# Fitting a nanobody to a PepSY domain-containing protein

How do you grip a surface where acidic and basic side chains lie among hydrophobic patches and exposed loop backbone? This site on a PepSY domain-containing protein from Hyphomicrobiales poses that problem: covering it displaces water, so the polar groups that become buried need new partners.

Target sequence: MCSPAGVIAQSPLHTQPNQKEKQKLAEQIAAEGLNCPRVGVVDDAGKDDRGTMIRIHCRSLNGSASWDVRGIAAKGTDGLRFEAW

Starting nanobody (VHH): EVQLVESGGGLVQPGGSLRLSCTTSTSIFRLYGMGWYRQAPGKQRELVASITVGDNTNYADSMKGRFTISRDNARNTVFLEMNNLTTEDTAVYYCNAKWGFGSDDSIDYWGQGTQVTVSS

All structures and outcomes here are computed predictions, untested by experiment. Numbering runs sequentially along each chain, not by an antibody scheme.

At the start, the binder's CDR1 follows the target loop from L13 to P17, CDR2 meets the target loop around G76 to D78, and CDR3 lies against the target helix spanning K20 to Q28. Each trial mutates the running best binder, initially the starting nanobody.

## Trial 1: S27->A/G100->D/G102->D

Would swapping the running best for this variant improve our hit?

Prediction: No, a setback.

Binder S27 hydrogen-bonds to the backbone of target L13, H14 and T15. Alanine lacks the hydroxyl and only grazes the target. Binder D102 gains a salt bridge to target K24, but CDR3 loses packing against target P17. No single mutation can be blamed.

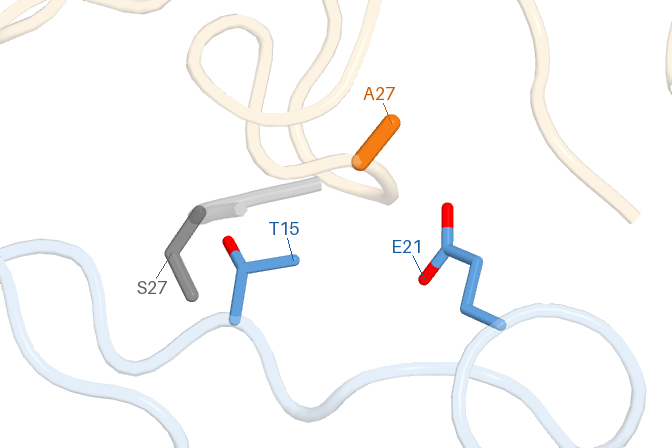
S27->A near target T15 and E21, with the old binder laid onto the new pose, the old side chain gray, the new one orange and target residues blue. Only one of the repeated predictions is pictured each time, with dashes for its possible hydrogen bonds; some don't hold up in repeat predictions, and the text doesn't count them.

## Trial 2: F101->Y

Would F101->Y be expected to raise or lower binding?

Prediction: Neither; binding likely stays about the same.

In CDR3, F101 packs against target L25, Q28 and L80, whereas tyrosine rests against target D78. An aromatic ring may have more than one acceptable seat here. The running best keeps phenylalanine.

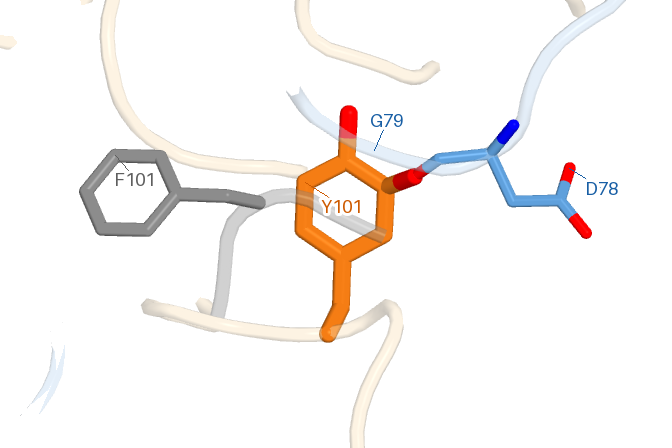
F101->Y near target D78 and G79, with the old binder laid onto the new pose.

## Trial 3: T52->S/D55->E/N56->R

Is this variant a gain, a loss or neutral for predicted binding?

Prediction: Gain.

All three mutations lie in CDR2. Binder R56 replaces asparagine's hydrogen bond to target D78 with a salt bridge and still packs against target G76. Binder S52 preserves the hydrogen bond to the target's T77 backbone, while binder E55 only brushes that residue. The new charge pair is a plausible cause, though it is not tested alone. All three mutations carry forward.

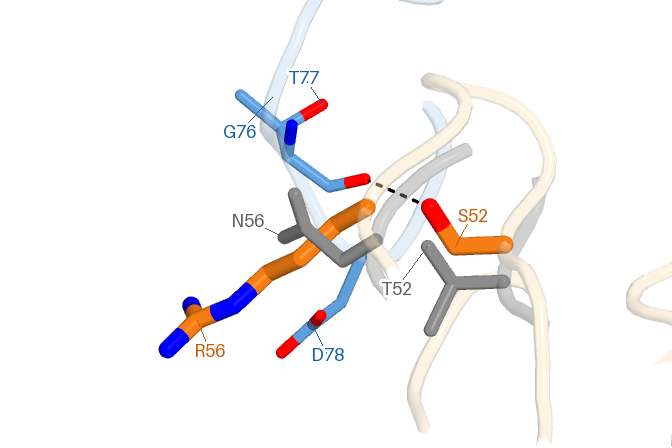
N56->R and T52->S with target G76, T77 and D78.

## Trial 4: W99->N

Is the W99->N variant predicted to bind more poorly than the running best?

Prediction: Yes, far more poorly.

In CDR3, W99 spreads across target P17, E21 and K24 and hydrogen-bonds to the E21 backbone. With asparagine, the binder cannot be placed reliably. A small polar amide probably cannot replace the broad indole surface.

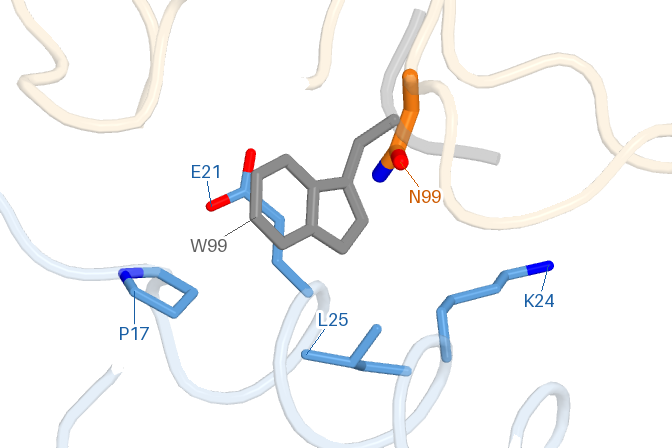
W99->N with target P17, E21, K24 and L25.

## Trial 5: R56->Y/W99->V/S103->Y

Would adopting this variant improve our hit?

Prediction: No, a large setback.

The binder gives up both the arginine that pairs with target D78 and the tryptophan that covers the helix. It also adds bulk at position 103, beside target Q28. No dependable pose emerges to separate these effects.

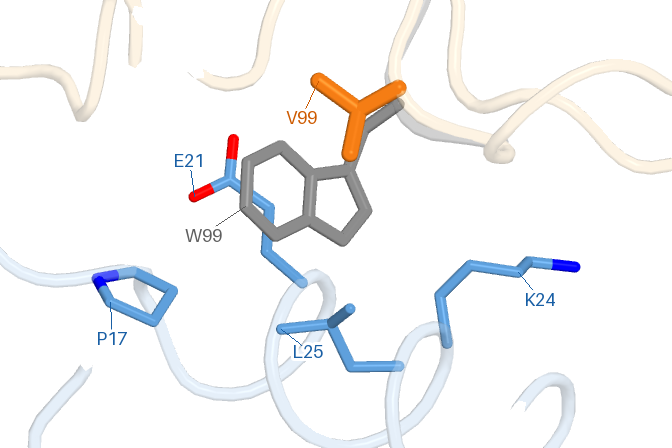
W99->V with target P17, E21, K24 and L25.

## Trial 6: Y32->D

Relative to the running best, should Y32->D raise or lower predicted binding?

Prediction: Lower it sharply, most likely.

In the running best, Y32 of CDR1 hydrogen-bonds to target H14 and E21. Aspartate is shorter and would bring negative charge toward that glutamate. Repulsion is only an inference, since the variant's placement is uncertain.

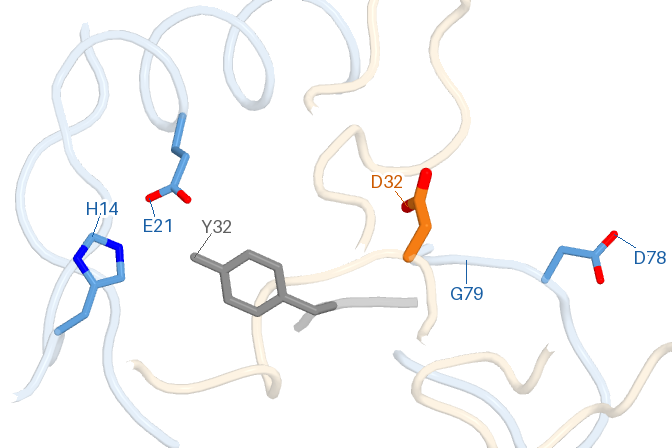
Y32->D laid onto the earlier pose, with target H14, E21, D78 and G79.

## Trial 7: E55->S/F101->R/I107->V

Gain, loss or neutral: which label fits this variant's modelled binding?

Prediction: Loss, and a large one.

Arginine puts a charge where binder F101 meets target L25 and L80. Valine shortens binder I107, which lies against target K20, E21 and K24. Binder E55 has little contact to lose, so disrupted CDR3 packing seems likelier, although no reliable structure confirms it.

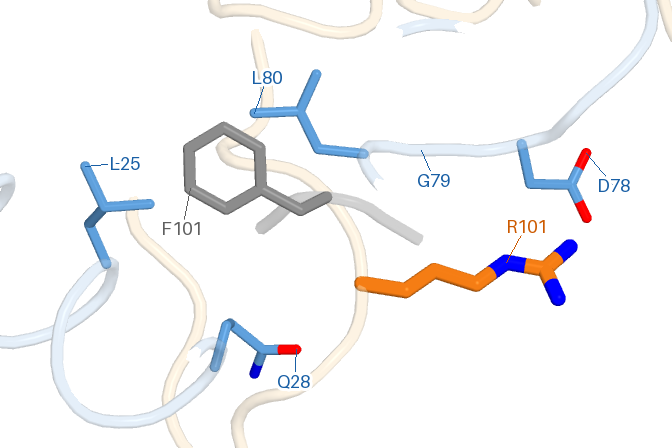
F101->R laid onto the earlier pose, with target L25, Q28, D78, G79 and L80.

## Trial 8: V53->I/E55->G/I107->F

Is this variant expected to be a poorer binder?

Prediction: Yes, a much poorer one.

Two packing residues grow: binder V53, against target A73 and G79, and binder I107, against the helix. Glycine also makes CDR2 more flexible. Crowding or a loosened loop could be responsible, but the new geometry is unresolved.

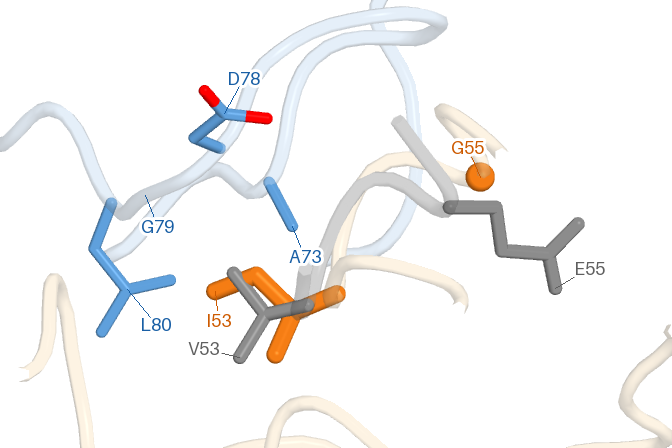
V53->I and E55->G with target A73, D78, G79 and L80.

## Trial 9: T26->P

Would swapping the running best for the T26->P variant improve our hit?

Prediction: No, a setback.

In CDR1, T26 rests against target H14 and hydrogen-bonds to its backbone. Proline, with neither a hydroxyl nor a backbone NH, merely skims target T15. The binder shifts and its F101 leaves target L25, suggesting that this CDR1 contact helps position other loops.

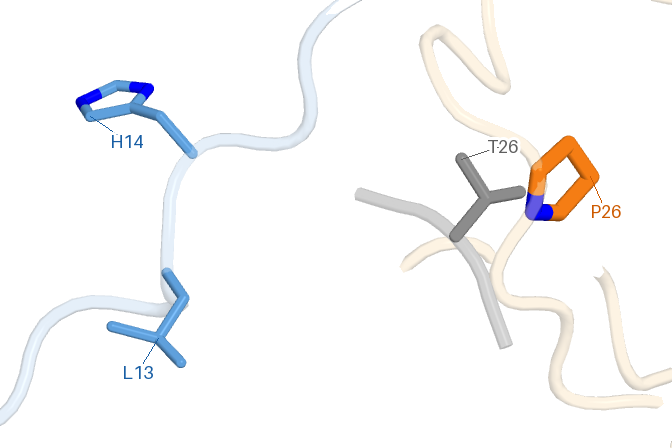
T26->P with target L13 and H14.

## Trial 10: G54->D

Would G54->D be expected to raise or lower binding?

Prediction: Lower it greatly, most likely.

Binder G54 forms a backbone-to-backbone hydrogen bond with target G76. Aspartate makes only glancing contact, the pose moves, and binder S52 loses target T77 and D78. Such a close approach between loops probably leaves little room for a side chain.

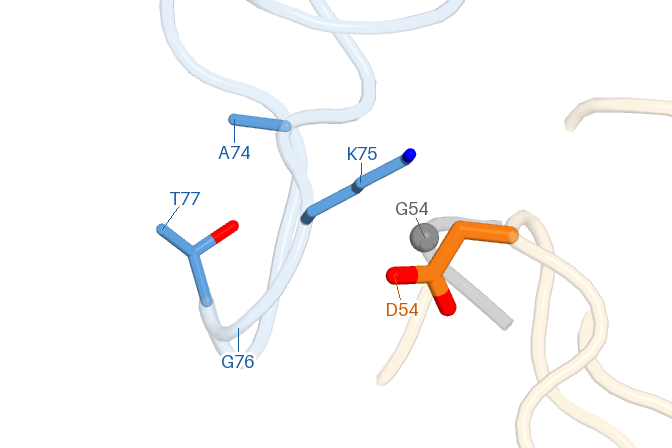
G54->D with target A74, K75, G76 and T77.

## Trial 11: S27->E/G54->N/Y109->I

Does this variant count as a gain, a loss or neutral for computed binding?

Prediction: A large loss.

Each original residue supplies a hydrogen bond: binder S27 to target H14, binder G54 to target G76, and binder Y109 to target E21. All three CDRs change together and no trustworthy pose results, so the cause cannot be narrowed down.

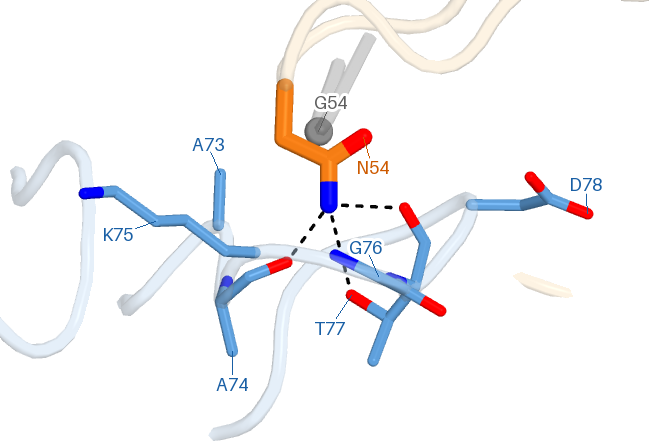
G54->N with target A73, A74, K75, G76, T77 and D78.

## Trial 12: W99->L

Is the W99->L variant a poorer predicted binder than the running best?

Prediction: Yes, far poorer.

Leucine still touches target E21 and K24 but lacks tryptophan's reach to target P17 and its hydrogen bond. The binder shifts, and its I107 and Y109 lose target E21. As with asparagine, the missing indole seems decisive; hydrophobicity alone appears insufficient.

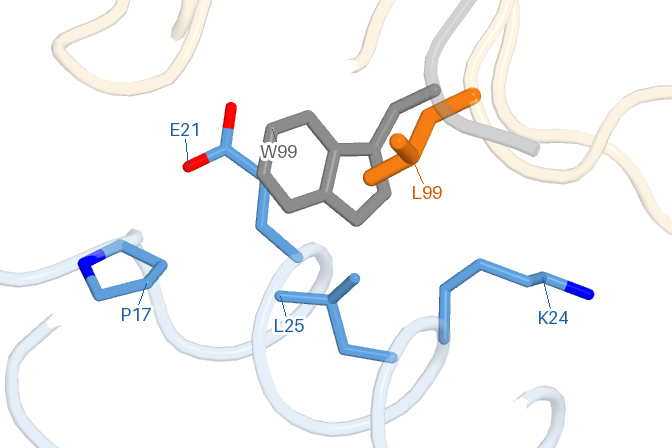
W99->L with target P17, E21, K24 and L25.

## Trial 13: Y109->L

Would moving to the Y109->L variant improve our hit?

Prediction: No, a setback.

In CDR3, Y109 hydrogen-bonds to target E21. Leucine has no hydroxyl and finds no lasting contact. Binder W99 also loses its bond to that glutamate's backbone, so the tyrosine may steady neighbouring interactions.

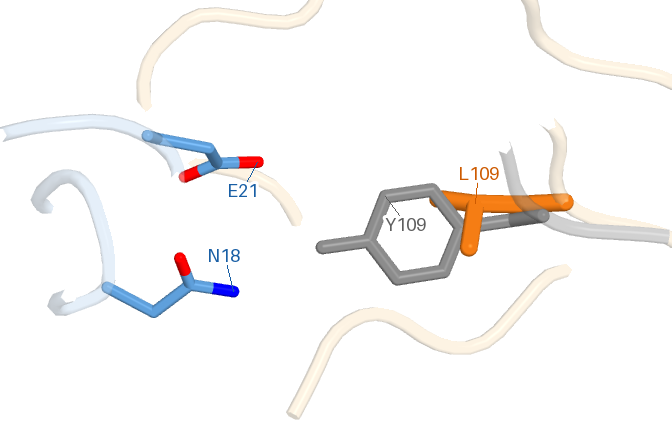
Y109->L with target N18 and E21.

## Trial 14: S52->D/G54->T/F101->K

Would these mutations be expected to raise or lower binding?

Prediction: Lower it steeply, most likely.

Aspartate at binder position 52 would face the like charge of target D78, threonine adds bulk beside target G76, and lysine replaces the ring against target L25 and L80. Any of these could hurt, and the modelled complex is too uncertain to say which.

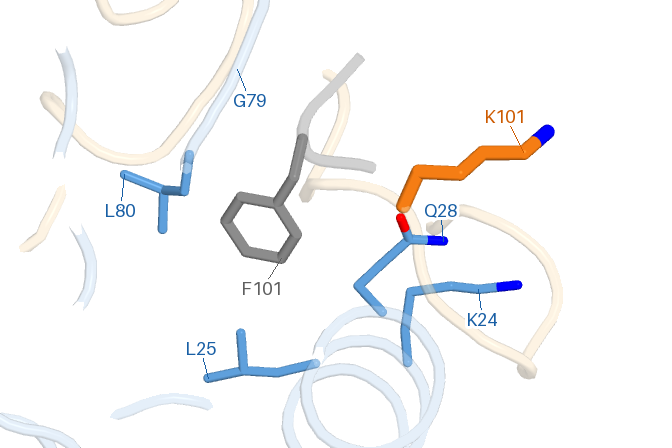
F101->K laid onto the earlier pose, with target K24, L25, Q28, G79 and L80.

## Trial 15: L31->D

Is L31->D a gain, a loss or neutral for predicted binding?

Prediction: Loss, by a wide margin.

In CDR1, L31 makes hydrophobic contact with target I54. The aspartate variant has no convincing placement, perhaps because stripping water from a carboxylate is costly when the opposing surface offers no polar partner.

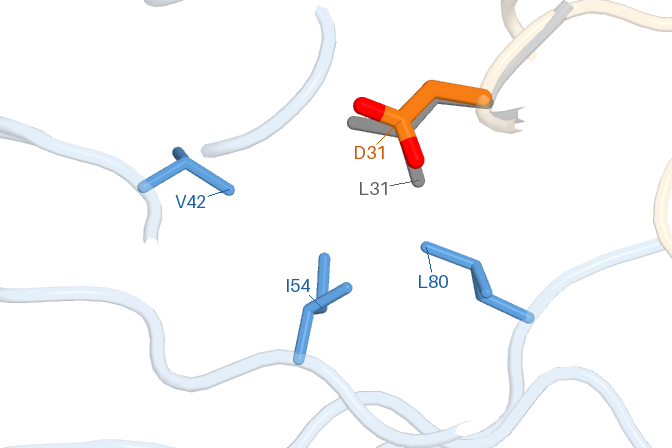
L31->D laid onto the earlier pose, with target V42, I54 and L80.

## Trial 16: S103->Q

Is the S103->Q variant expected to bind more poorly?

Prediction: No, about equally well.

In CDR3, S103 scarcely reaches target Q28, while the longer glutamine packs against it and forms a hydrogen bond. That contact may only repay the cost of ordering and desolvating a flexible side chain. The running best keeps serine.

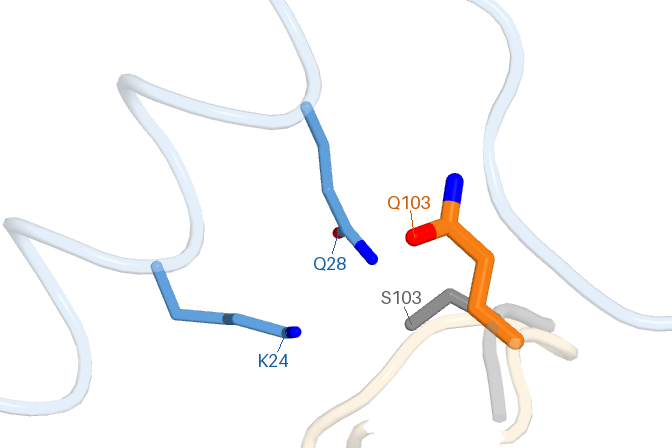
S103->Q with target K24 and Q28.

## Trial 17: D105->S

Would replacing the running best with the D105->S variant improve our hit?

Prediction: No, a setback.

In CDR3, D105 holds target K24 through a salt bridge and a backbone hydrogen bond. Neutral serine keeps neither, suggesting that the charge pair also holds this stretch of backbone near the helix.

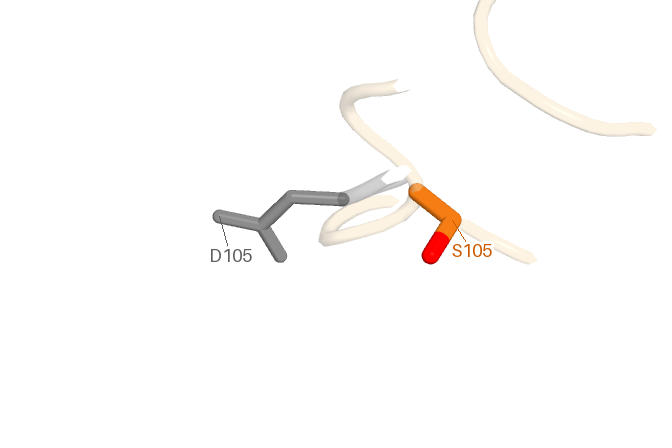
D105->S, with the old binder laid onto the new pose and no target residue close enough to draw.

## Trial 18: I28->L/F29->E/W99->F

Should these mutations raise or lower predicted binding?

Prediction: Lower it substantially, most likely.

Leucine reshapes binder I28, which packs against target H14, Q16 and P17, while binder F29 has no stable target contact. Phenylalanine at binder position 99 is aromatic but smaller than tryptophan and lacks its NH. The large drop fits the other replacements there, but without a credible pose or separate trials the blame stays open.

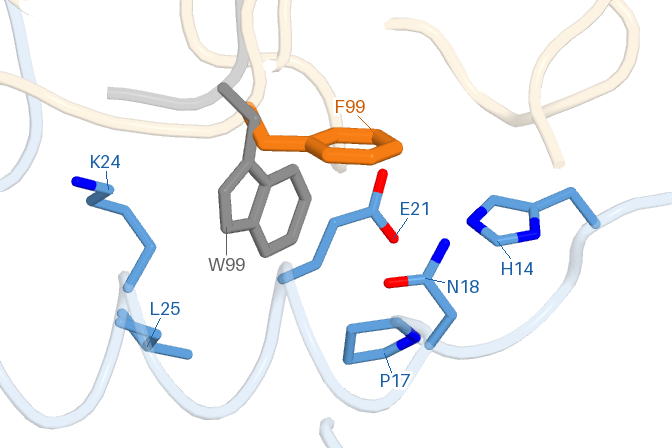
W99->F laid onto the earlier pose, with target H14, P17, N18, E21, K24 and L25.

## Trial 19: F29->L

Gain, loss or neutral: how does F29->L affect modelled binding?

Prediction: Gain.

Neither side chain at this CDR1 position makes steady contact with the target. Elsewhere, binder E1 and S27 gain hydrogen bonds to target H14, and binder Y32 gains packing against target E21. Direct contacts do not explain the result; leucine may let CDR1 settle differently. The mutation carries forward.

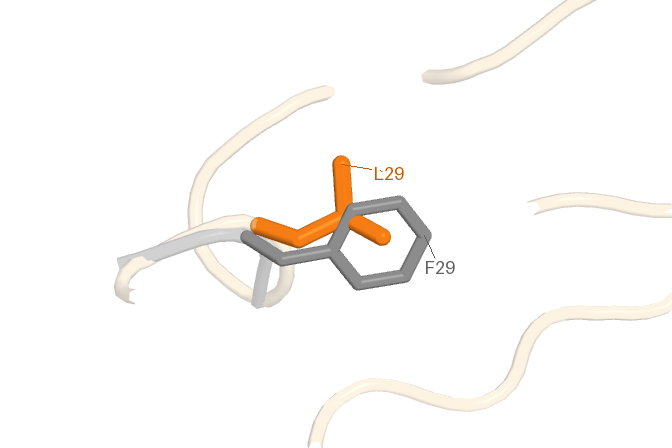
F29->L, with no target residue close enough to draw.

## The resulting design: F29->L/T52->S/D55->E/N56->R

The overall best combines the mutations of trials 3 and 19. It is predicted to be far better than the start, with moderate confidence in its modelled interface.

Final sequence: EVQLVESGGGLVQPGGSLRLSCTTSTSILRLYGMGWYRQAPGKQRELVASISVGERTNYADSMKGRFTISRDNARNTVFLEMNNLTTEDTAVYYCNAKWGFGSDDSIDYWGQGTQVTVSS

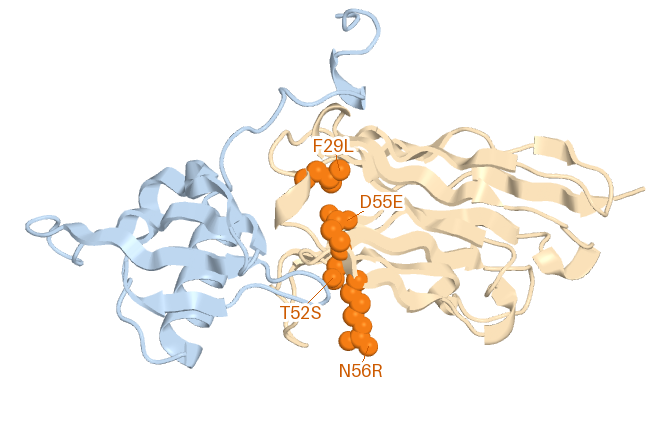
The whole final complex, with the target pale blue, the binder pale orange and side chains that differ from the start as orange spheres.

## What this target wants from a binder

Along the target helix, the predictions favor broad packing edged with polar partners. Keep binder W99 across target P17, E21 and K24, binder Y32 and Y109 hydrogen-bonded to target E21, and binder D105 paired with target K24. Binder position 101 accepts phenylalanine or tyrosine, and 103 accepts serine or glutamine. Binder I107 seems worth keeping, although it changes only in combination.

Along the target loops, the predictions favor close backbone pairing through binder T26, S27 and G54, with hydrophobic L31 against target I54. They also favor the CDR2 combination that sets binder S52 and R56 beside target D78, and leucine over phenylalanine at binder position 29, outside the direct interface.

In the binder, they argue against shrinking W99, placing proline at 26, or introducing aspartate at 31, 32 or 54. Positive charge at 101 also looks risky, though that evidence comes only from combined mutations.